# Nanobody replacements against a bacterial EthD domain-containing protein

The target is a bacterial EthD domain-containing protein: MFTMMTVIRKKPEITTEDFRRFMEFDYGPTYVGLPETREYIQHYLSDVMTDGAELPIDAIVKISFDSKEEMMKALQADSYKKAAKMREEFMRETSVGIHSAVVDKTLRLV

The starting nanobody, numbered sequentially along its chain, is: QVQLQESGGGLVQAGGSLRLSCAASGSSISSKANGWYRQAPGKQREFVAISKGDDGNYAGSVKGRFTISRDNAKNTVYLQMNSLEPEDTAVYYCNVQEESSNYWGQGTQVTVSA

All structures and changes in binding described here come from computation, not measurement.

## Candidate 1

D55S and N57R alter the binder's CDR2. D55 forms a salt bridge with target R21, N57 hydrogen-bonds to target D26 and the F25 backbone, and both rest against F25. Would this variant be predicted to lose grip on the target?

Yes, its modelled grip loosens, and the starting design remains the baseline. No reliable pose emerges. Serine cannot form the salt bridge, and arginine may be too long to reproduce asparagine's bonds.

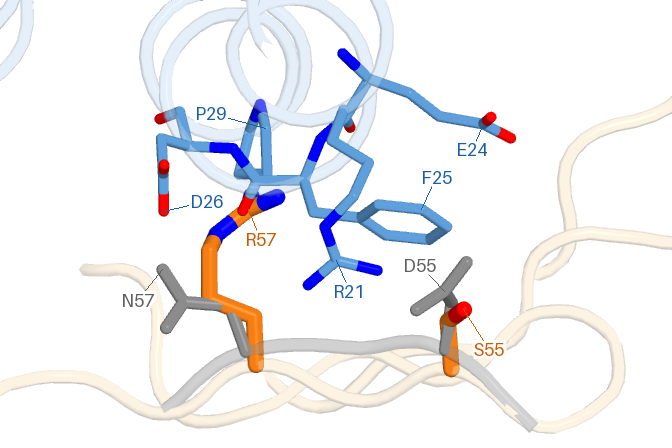
D55S and N57R are overlaid on the earlier pose near target R21, F25 and D26, with old side chains gray, new ones orange and target residues blue. Only one of the repeated predictions is pictured each time, with dashes for its possible hydrogen bonds; the description keeps to bonds found in a majority of the models.

## Candidate 2

Say we engineer I50T and K52V into CDR2. I50 lies against target F25 and P29, while K52 touches F25 and forms a salt bridge with target E24. Is the prediction a gain, a loss or no real change?

A large loss, with no dependable pose. Threonine plausibly weakens a hydrophobic contact, and valine offers E24 no polar partner.

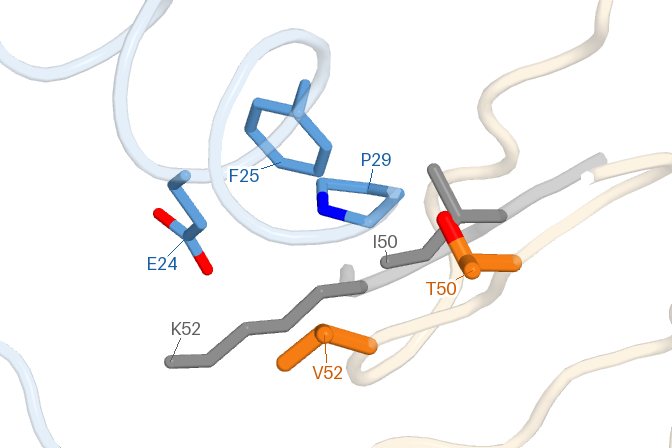
I50T and K52V are shown with target E24, F25 and P29.

## Candidate 3

I50T now comes with D55Q and E99D. I50 covers target F25 and P29, D55 pairs with target R21, and E99 in CDR3 has no stable contact. Would the modelled binding differ from the baseline's?

Yes, it is far weaker, and the binder's placement is uncertain. Reduced hydrophobic contact at 50 and the missing charge at 55 are both possible causes.

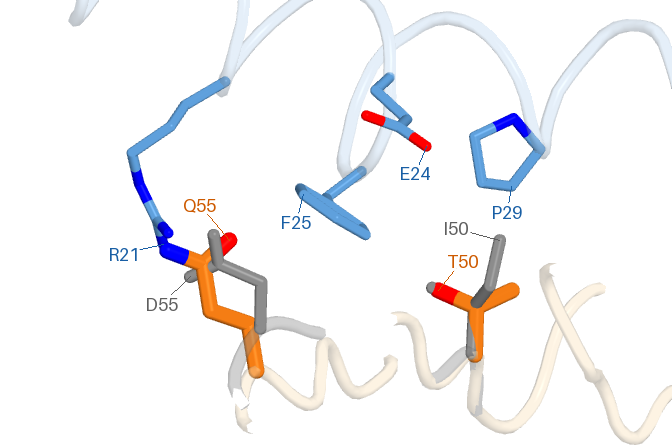
I50T and D55Q are overlaid on the earlier pose beside target R21, F25 and P29.

## Candidate 4

K52N, D55L and N57E replace the CDR2 residues that bond to target E24, R21 and D26, respectively. All three also touch target F25. Do they reduce predicted affinity?

Yes, it seems to fall sharply, and no convincing pose is found. Leucine cannot pair with R21, and glutamate may be repelled by D26, though the individual effects cannot be separated.

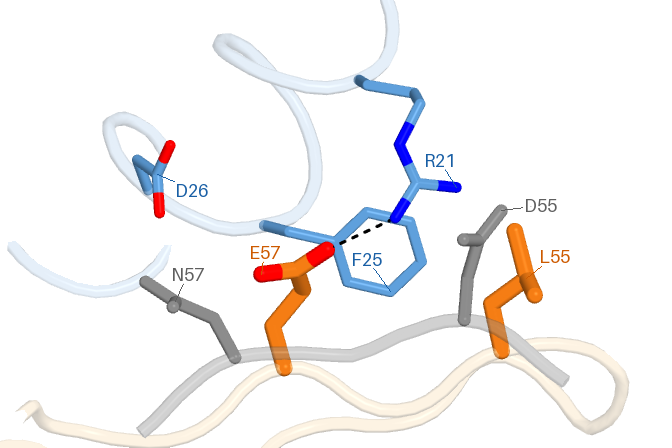
D55L and N57E are shown with target R21, F25 and D26.

## Candidate 5

D55A removes the CDR2 charge facing target R21. S100G removes a CDR3 side chain that rests on target I41. Should we expect the binder to improve?

No, expect no meaningful change, so neither replacement is kept. A55 still touches target F25, G100 makes a backbone-to-backbone hydrogen bond with target Y40, and binder N102 settles against target V32. These gains may offset the lost salt bridge, which appears dispensable in this combination.

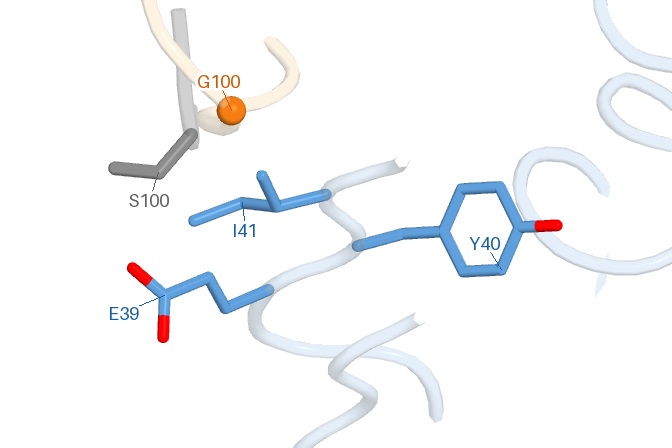
S100G is shown with target E39, Y40 and I41.

## Candidate 6

This candidate combines I50V, G56S and N102D. I50 sits on target F25 and P29, G56 grazes F25, and N102 in CDR3 brushes target V32. Would its predicted grip loosen?

Yes, greatly, and no pose can be trusted. Valine may cover the hydrophobic patch less well, and aspartate may be costly beside nonpolar V32.

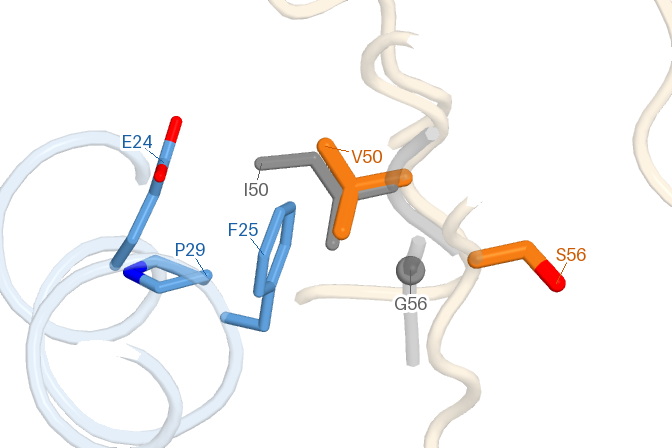
I50V and G56S are overlaid on the earlier pose near target E24, F25 and P29.

## Candidate 7

Say we pair A33H with S100G. A33 in CDR1 has no lasting target contact, and S100 leans on target I41. Does the model give a gain, a loss or no real change?

A large gain, and this becomes the baseline. H33 reaches target E24, touching it and forming a hydrogen bond, while G100 bonds to the target Y40 backbone. Binder Y37 and N102 gain hydrogen bonds to the backbones of target P29 and V32, and the binder's G56 backbone bonds to target R21. Binder W104 leaves V32.

Histidine probably adds a useful anchor, but A33H is not tested alone, and D55A may have masked a benefit from S100G in candidate 5.

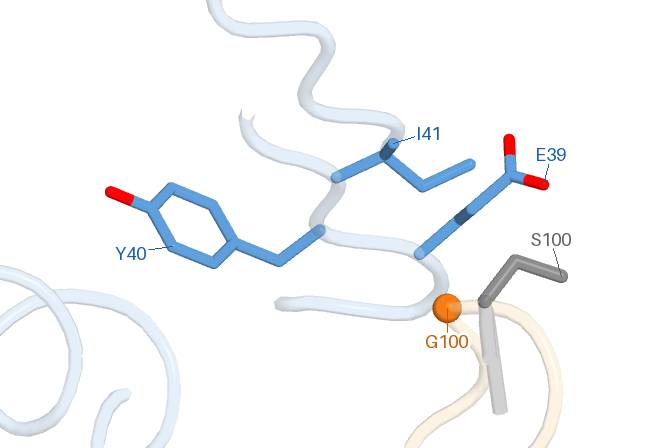
S100G is shown beside target E39, Y40 and I41.

## Candidate 8

H33R replaces the histidine bonded to target E24. E99F replaces a CDR3 glutamate that only skims target E39 and I41. Would predicted binding differ from the baseline's?

Yes, it is much weaker, with no reliable pose. Arginine's charge should suit E24, so its length may be the problem, or the bulky phenylalanine may disturb CDR3.

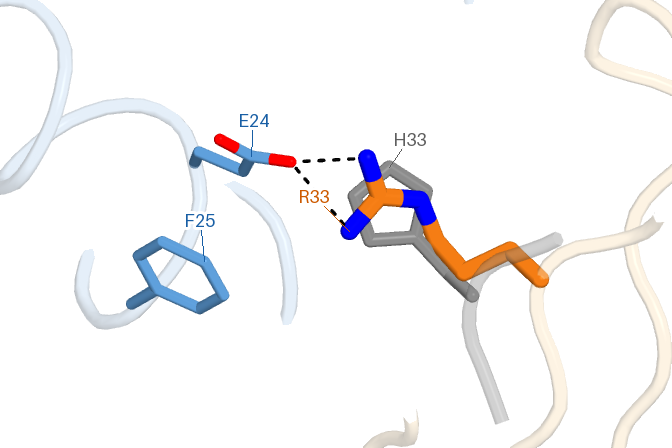
H33R is shown with target E24 and F25.

## Candidate 9

The replacements are D55Y, G56Q and N102Y. Both D55 and the G56 backbone engage target R21, while N102 hydrogen-bonds to the backbones of target V32, T37 and R38. Does computed affinity drop?

Yes, it seems to drop steeply, and the pose is unresolved. Three larger side chains may crowd the two loops while sacrificing polar contacts.

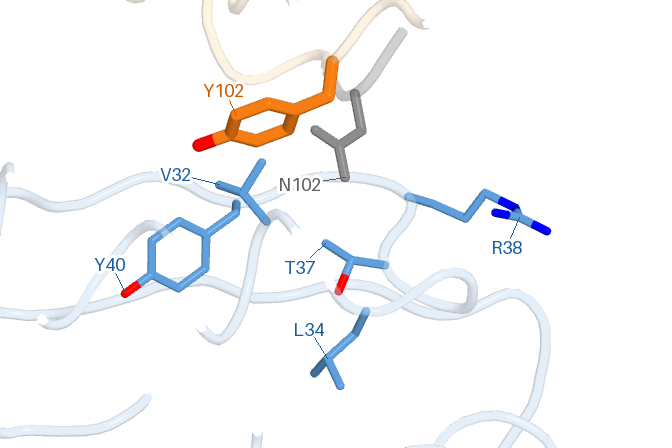
N102Y is shown with target V32, T37, R38 and Y40.

## Candidate 10

Consider N57V, N95M and G100K. N57 bonds to target F25 and D26, N95 in CDR3 just reaches target V32, and G100 pairs with the target Y40 backbone. Should we expect improvement?

No, expect a steep decline. The model finds no credible pose. Valine cannot make asparagine's side-chain hydrogen bonds, and lysine may fit poorly against the target's strand.

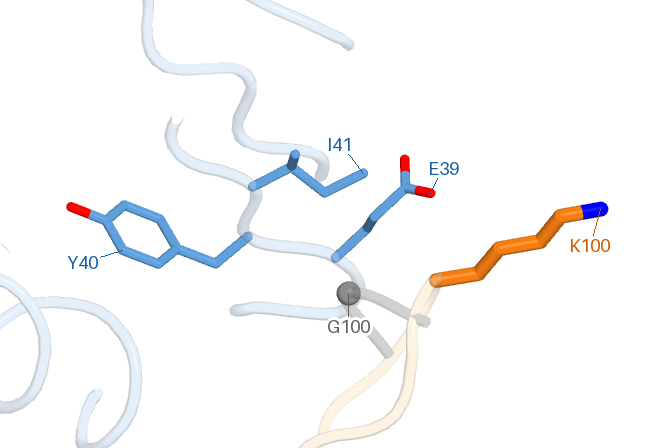
G100K is overlaid on the earlier pose beside target E39, Y40 and I41.

## Candidate 11

K52L, G56Y and G100R act where K52 touches target F25, and where the two glycine backbones bond to target R21 and Y40, respectively. Would the modelled binder lose grip?

Yes, by a wide margin, and its position is undefined. Putting large residues in place of two glycines could restrict the loops or obstruct their approach.

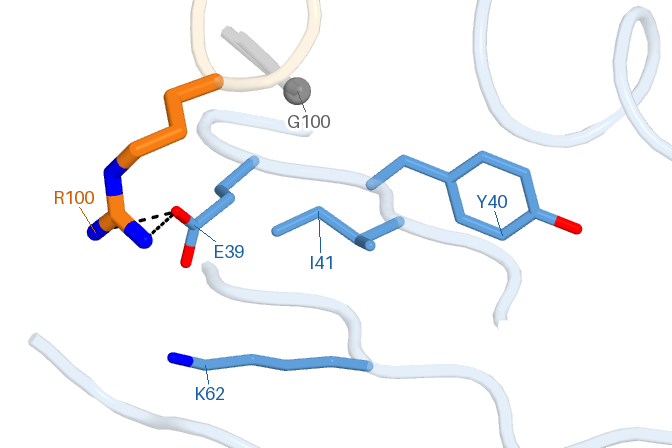
G100R is shown with target E39, Y40, I41 and K62.

## Candidate 12

Say we introduce K52N, D55E and S101L. K52 rests on target F25, D55 pairs with target R21, and S101 in CDR3 lightly touches target R38 and E39. Is a gain, a loss or no real change predicted?

A gain, and all three enter the baseline. N52 hydrogen-bonds to target E24, E55 preserves the salt bridge, and both touch F25. L101 lies against E39, while binder G56 loses its bond to R21.

The added bond and leucine's larger surface may both help. K52N also appears in candidate 4, so its value may depend on what accompanies it.

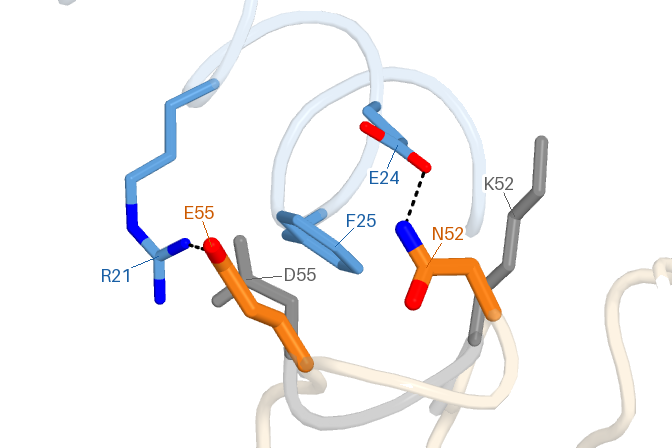
K52N and D55E are shown with target R21, E24 and F25.

## Candidate 13

Here the replacements are I50F, G56D and G100D. I50 contacts target F25 and P29, G56 grazes target R21 and F25, and G100 bonds to the target Y40 backbone. Would computed binding change?

Yes, it becomes far weaker. F50 additionally reaches target E24, and D56 has no stable contact. D100 keeps the backbone bond and touches target I41, and binder Q97 gains a bond to the Y40 backbone. However, binder H33 no longer nestles against E24, and binder N57 loses its bond to target D26. The phenyl ring may displace these neighbours, so added contacts need not mean a better fit.

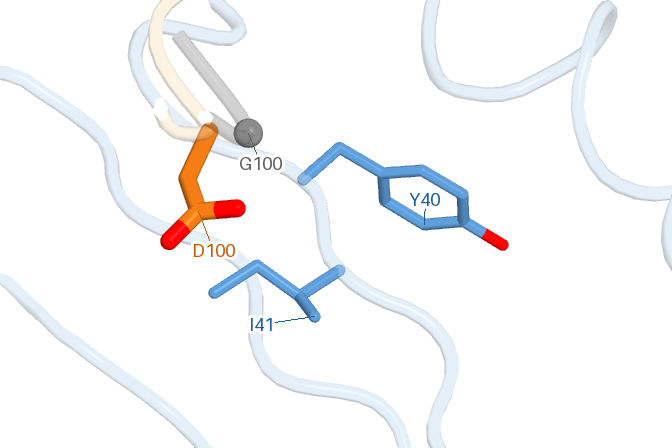
G100D is shown with target Y40 and I41.

## Candidate 14

N52W replaces an asparagine that bonds to target E24 and touches F25. Q97S shortens a CDR3 residue lying against target V32. Do they reduce predicted affinity?

Yes, it seems to decrease greatly. W52 still touches F25 but loses the E24 bond, and S97 only brushes V32. The added aromatic surface apparently cannot make up for those losses.

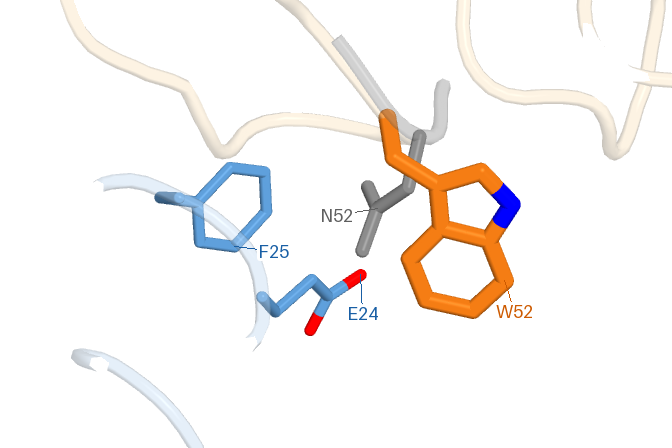
N52W is shown with target E24 and F25.

## Candidate 15

N57S, G100S and N102S introduce serines. N57 bonds to target F25 and D26, G100 to the target Y40 backbone, and N102 to the backbones of target V32, T37 and R38. Should we expect a better binder?

No, expect a decline. S57 touches F25 without either hydrogen bond, and S102 only skims V32 and R38, although binder W104 returns to V32. S100 retains the Y40 bond and touches target I41, so that bond does not require glycine. The likelier cost is serine's short reach at 57 and 102.

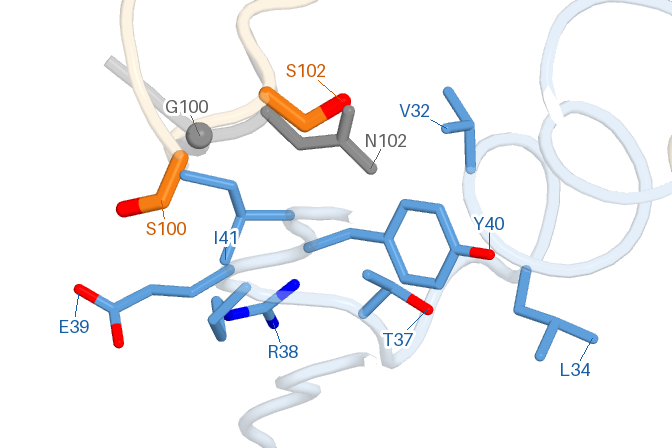
G100S and N102S are shown with target V32, T37, R38, Y40 and I41.

## Candidate 16

E99D and N102L both alter CDR3. E99 makes glancing contact with target E39 and I41, while N102 bonds to the backbones of target V32, T37 and R38. Would the predicted grip loosen?

No, it stays about the same, and the baseline stands. D99 remains peripheral. L102 keeps the backbone bond with R38 and lies against V32 and T37, and binder W104 touches V32. Hydrophobic contact seems to compensate for the lost side-chain bonds.

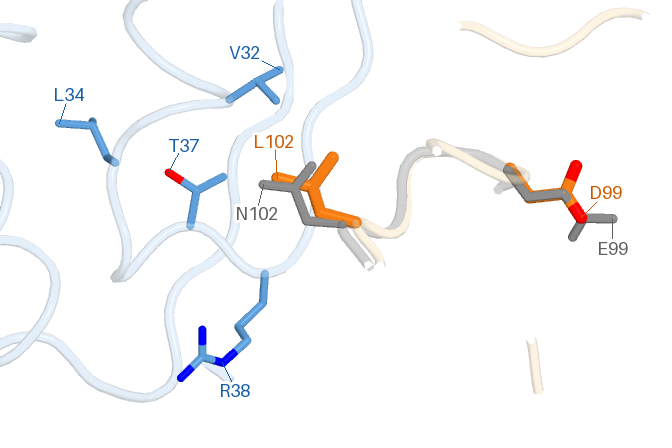
E99D and N102L are shown with target V32, L34, T37 and R38.

## Candidate 17

Say we make G56S and Q97N. G56 lightly touches target R21 and F25, and Q97 rests on target V32. Is the computed result a gain, a loss or no real change?

No real change, so neither is kept. S56 is as marginal as glycine, while N97 trades the V32 contact for a hydrogen bond to the target Y40 backbone. The apparent tolerance of G56S here points toward I50V or N102D as the cause of candidate 6's loss.

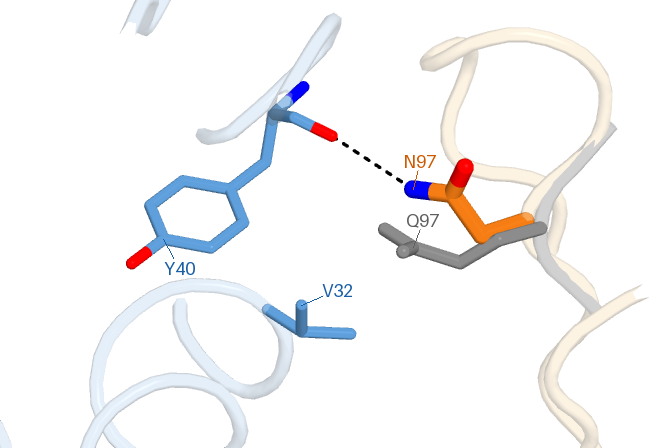
Q97N is shown with target V32 and Y40.

## Candidate 18

E98D accompanies N102L. E98 in CDR3 has no consistent target contact, whereas N102 bonds to the backbones of target V32, T37 and R38. Would predicted binding differ from the baseline's?

No, it is essentially unchanged, and the baseline stays. D98 also makes no stable contact. L102 again keeps the R38 bond and covers V32 and T37, with binder W104 touching V32. This supports leucine as an even exchange for asparagine.

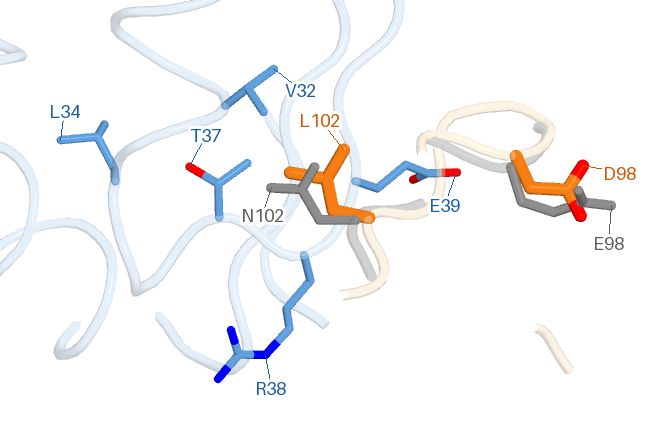
E98D and N102L are shown with target V32, T37, R38 and E39.

## Candidate 19

The replacements are I50T, N95K and L101D. I50 sits against target F25 and P29, N95 grazes target V32, and L101 lies on target E39. Is modelled affinity reduced?

Yes, it seems far lower, with no trustworthy pose. Threonine offers less hydrophobic surface, lysine brings a charge near V32, and aspartate may repel E39. Any of these could contribute.

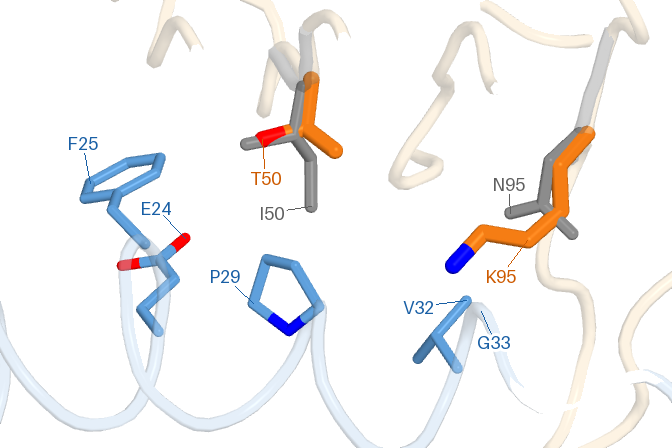
I50T and N95K are overlaid on the earlier pose near target F25, P29, V32 and G33.

## The best design and what the target favors

Candidate 12 is the best overall, carrying A33H, K52N, D55E, S100G and S101L. It has a confidently modelled interface and is predicted to bind far better than the starting design.

Its sequence is: QVQLQESGGGLVQAGGSLRLSCAASGSSISSKHNGWYRQAPGKQREFVAISNGDEGNYAGSVKGRFTISRDNAKNTVYLQMNSLEPEDTAVYYCNVQEEGLNYWGQGTQVTVSA

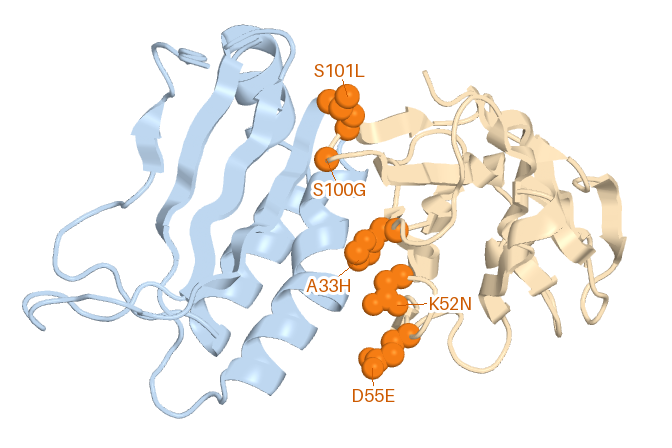
The whole final complex shows the target in pale blue, the binder in pale orange and the side chains that differ from the start as orange spheres.

Along the target's helical surface, the predictions favor hydrophobic contact surrounded by well-placed polar groups. Binder I50 covers target F25 and P29, and every candidate that replaces it fares far worse, though always alongside other replacements. Binder H33 and N52 hydrogen-bond to target E24, and N57 bonds to target D26 and the F25 backbone. An acidic residue at binder position 55 suits target R21, although losing it can be offset. The unchanged framework residues Y37, Q44, R45, F47 and W104 extend the contact over target P29, V32, G33, P35, A77 and D78.

At the target's strand, the predictions favor backbone pairing, from binder G100 to target Y40 and from binder position 102 to target R38. Asparagine or leucine serves at 102, leucine at 101 fits against target E39, and glutamine or asparagine is tolerated at 97. Positions 98 and 99 accept aspartate with little apparent effect.

The combinations tried argue against bulky residues at binder positions 52 and 56, charged side chains at 100, and replacements that give up the hydrogen bonds of N57.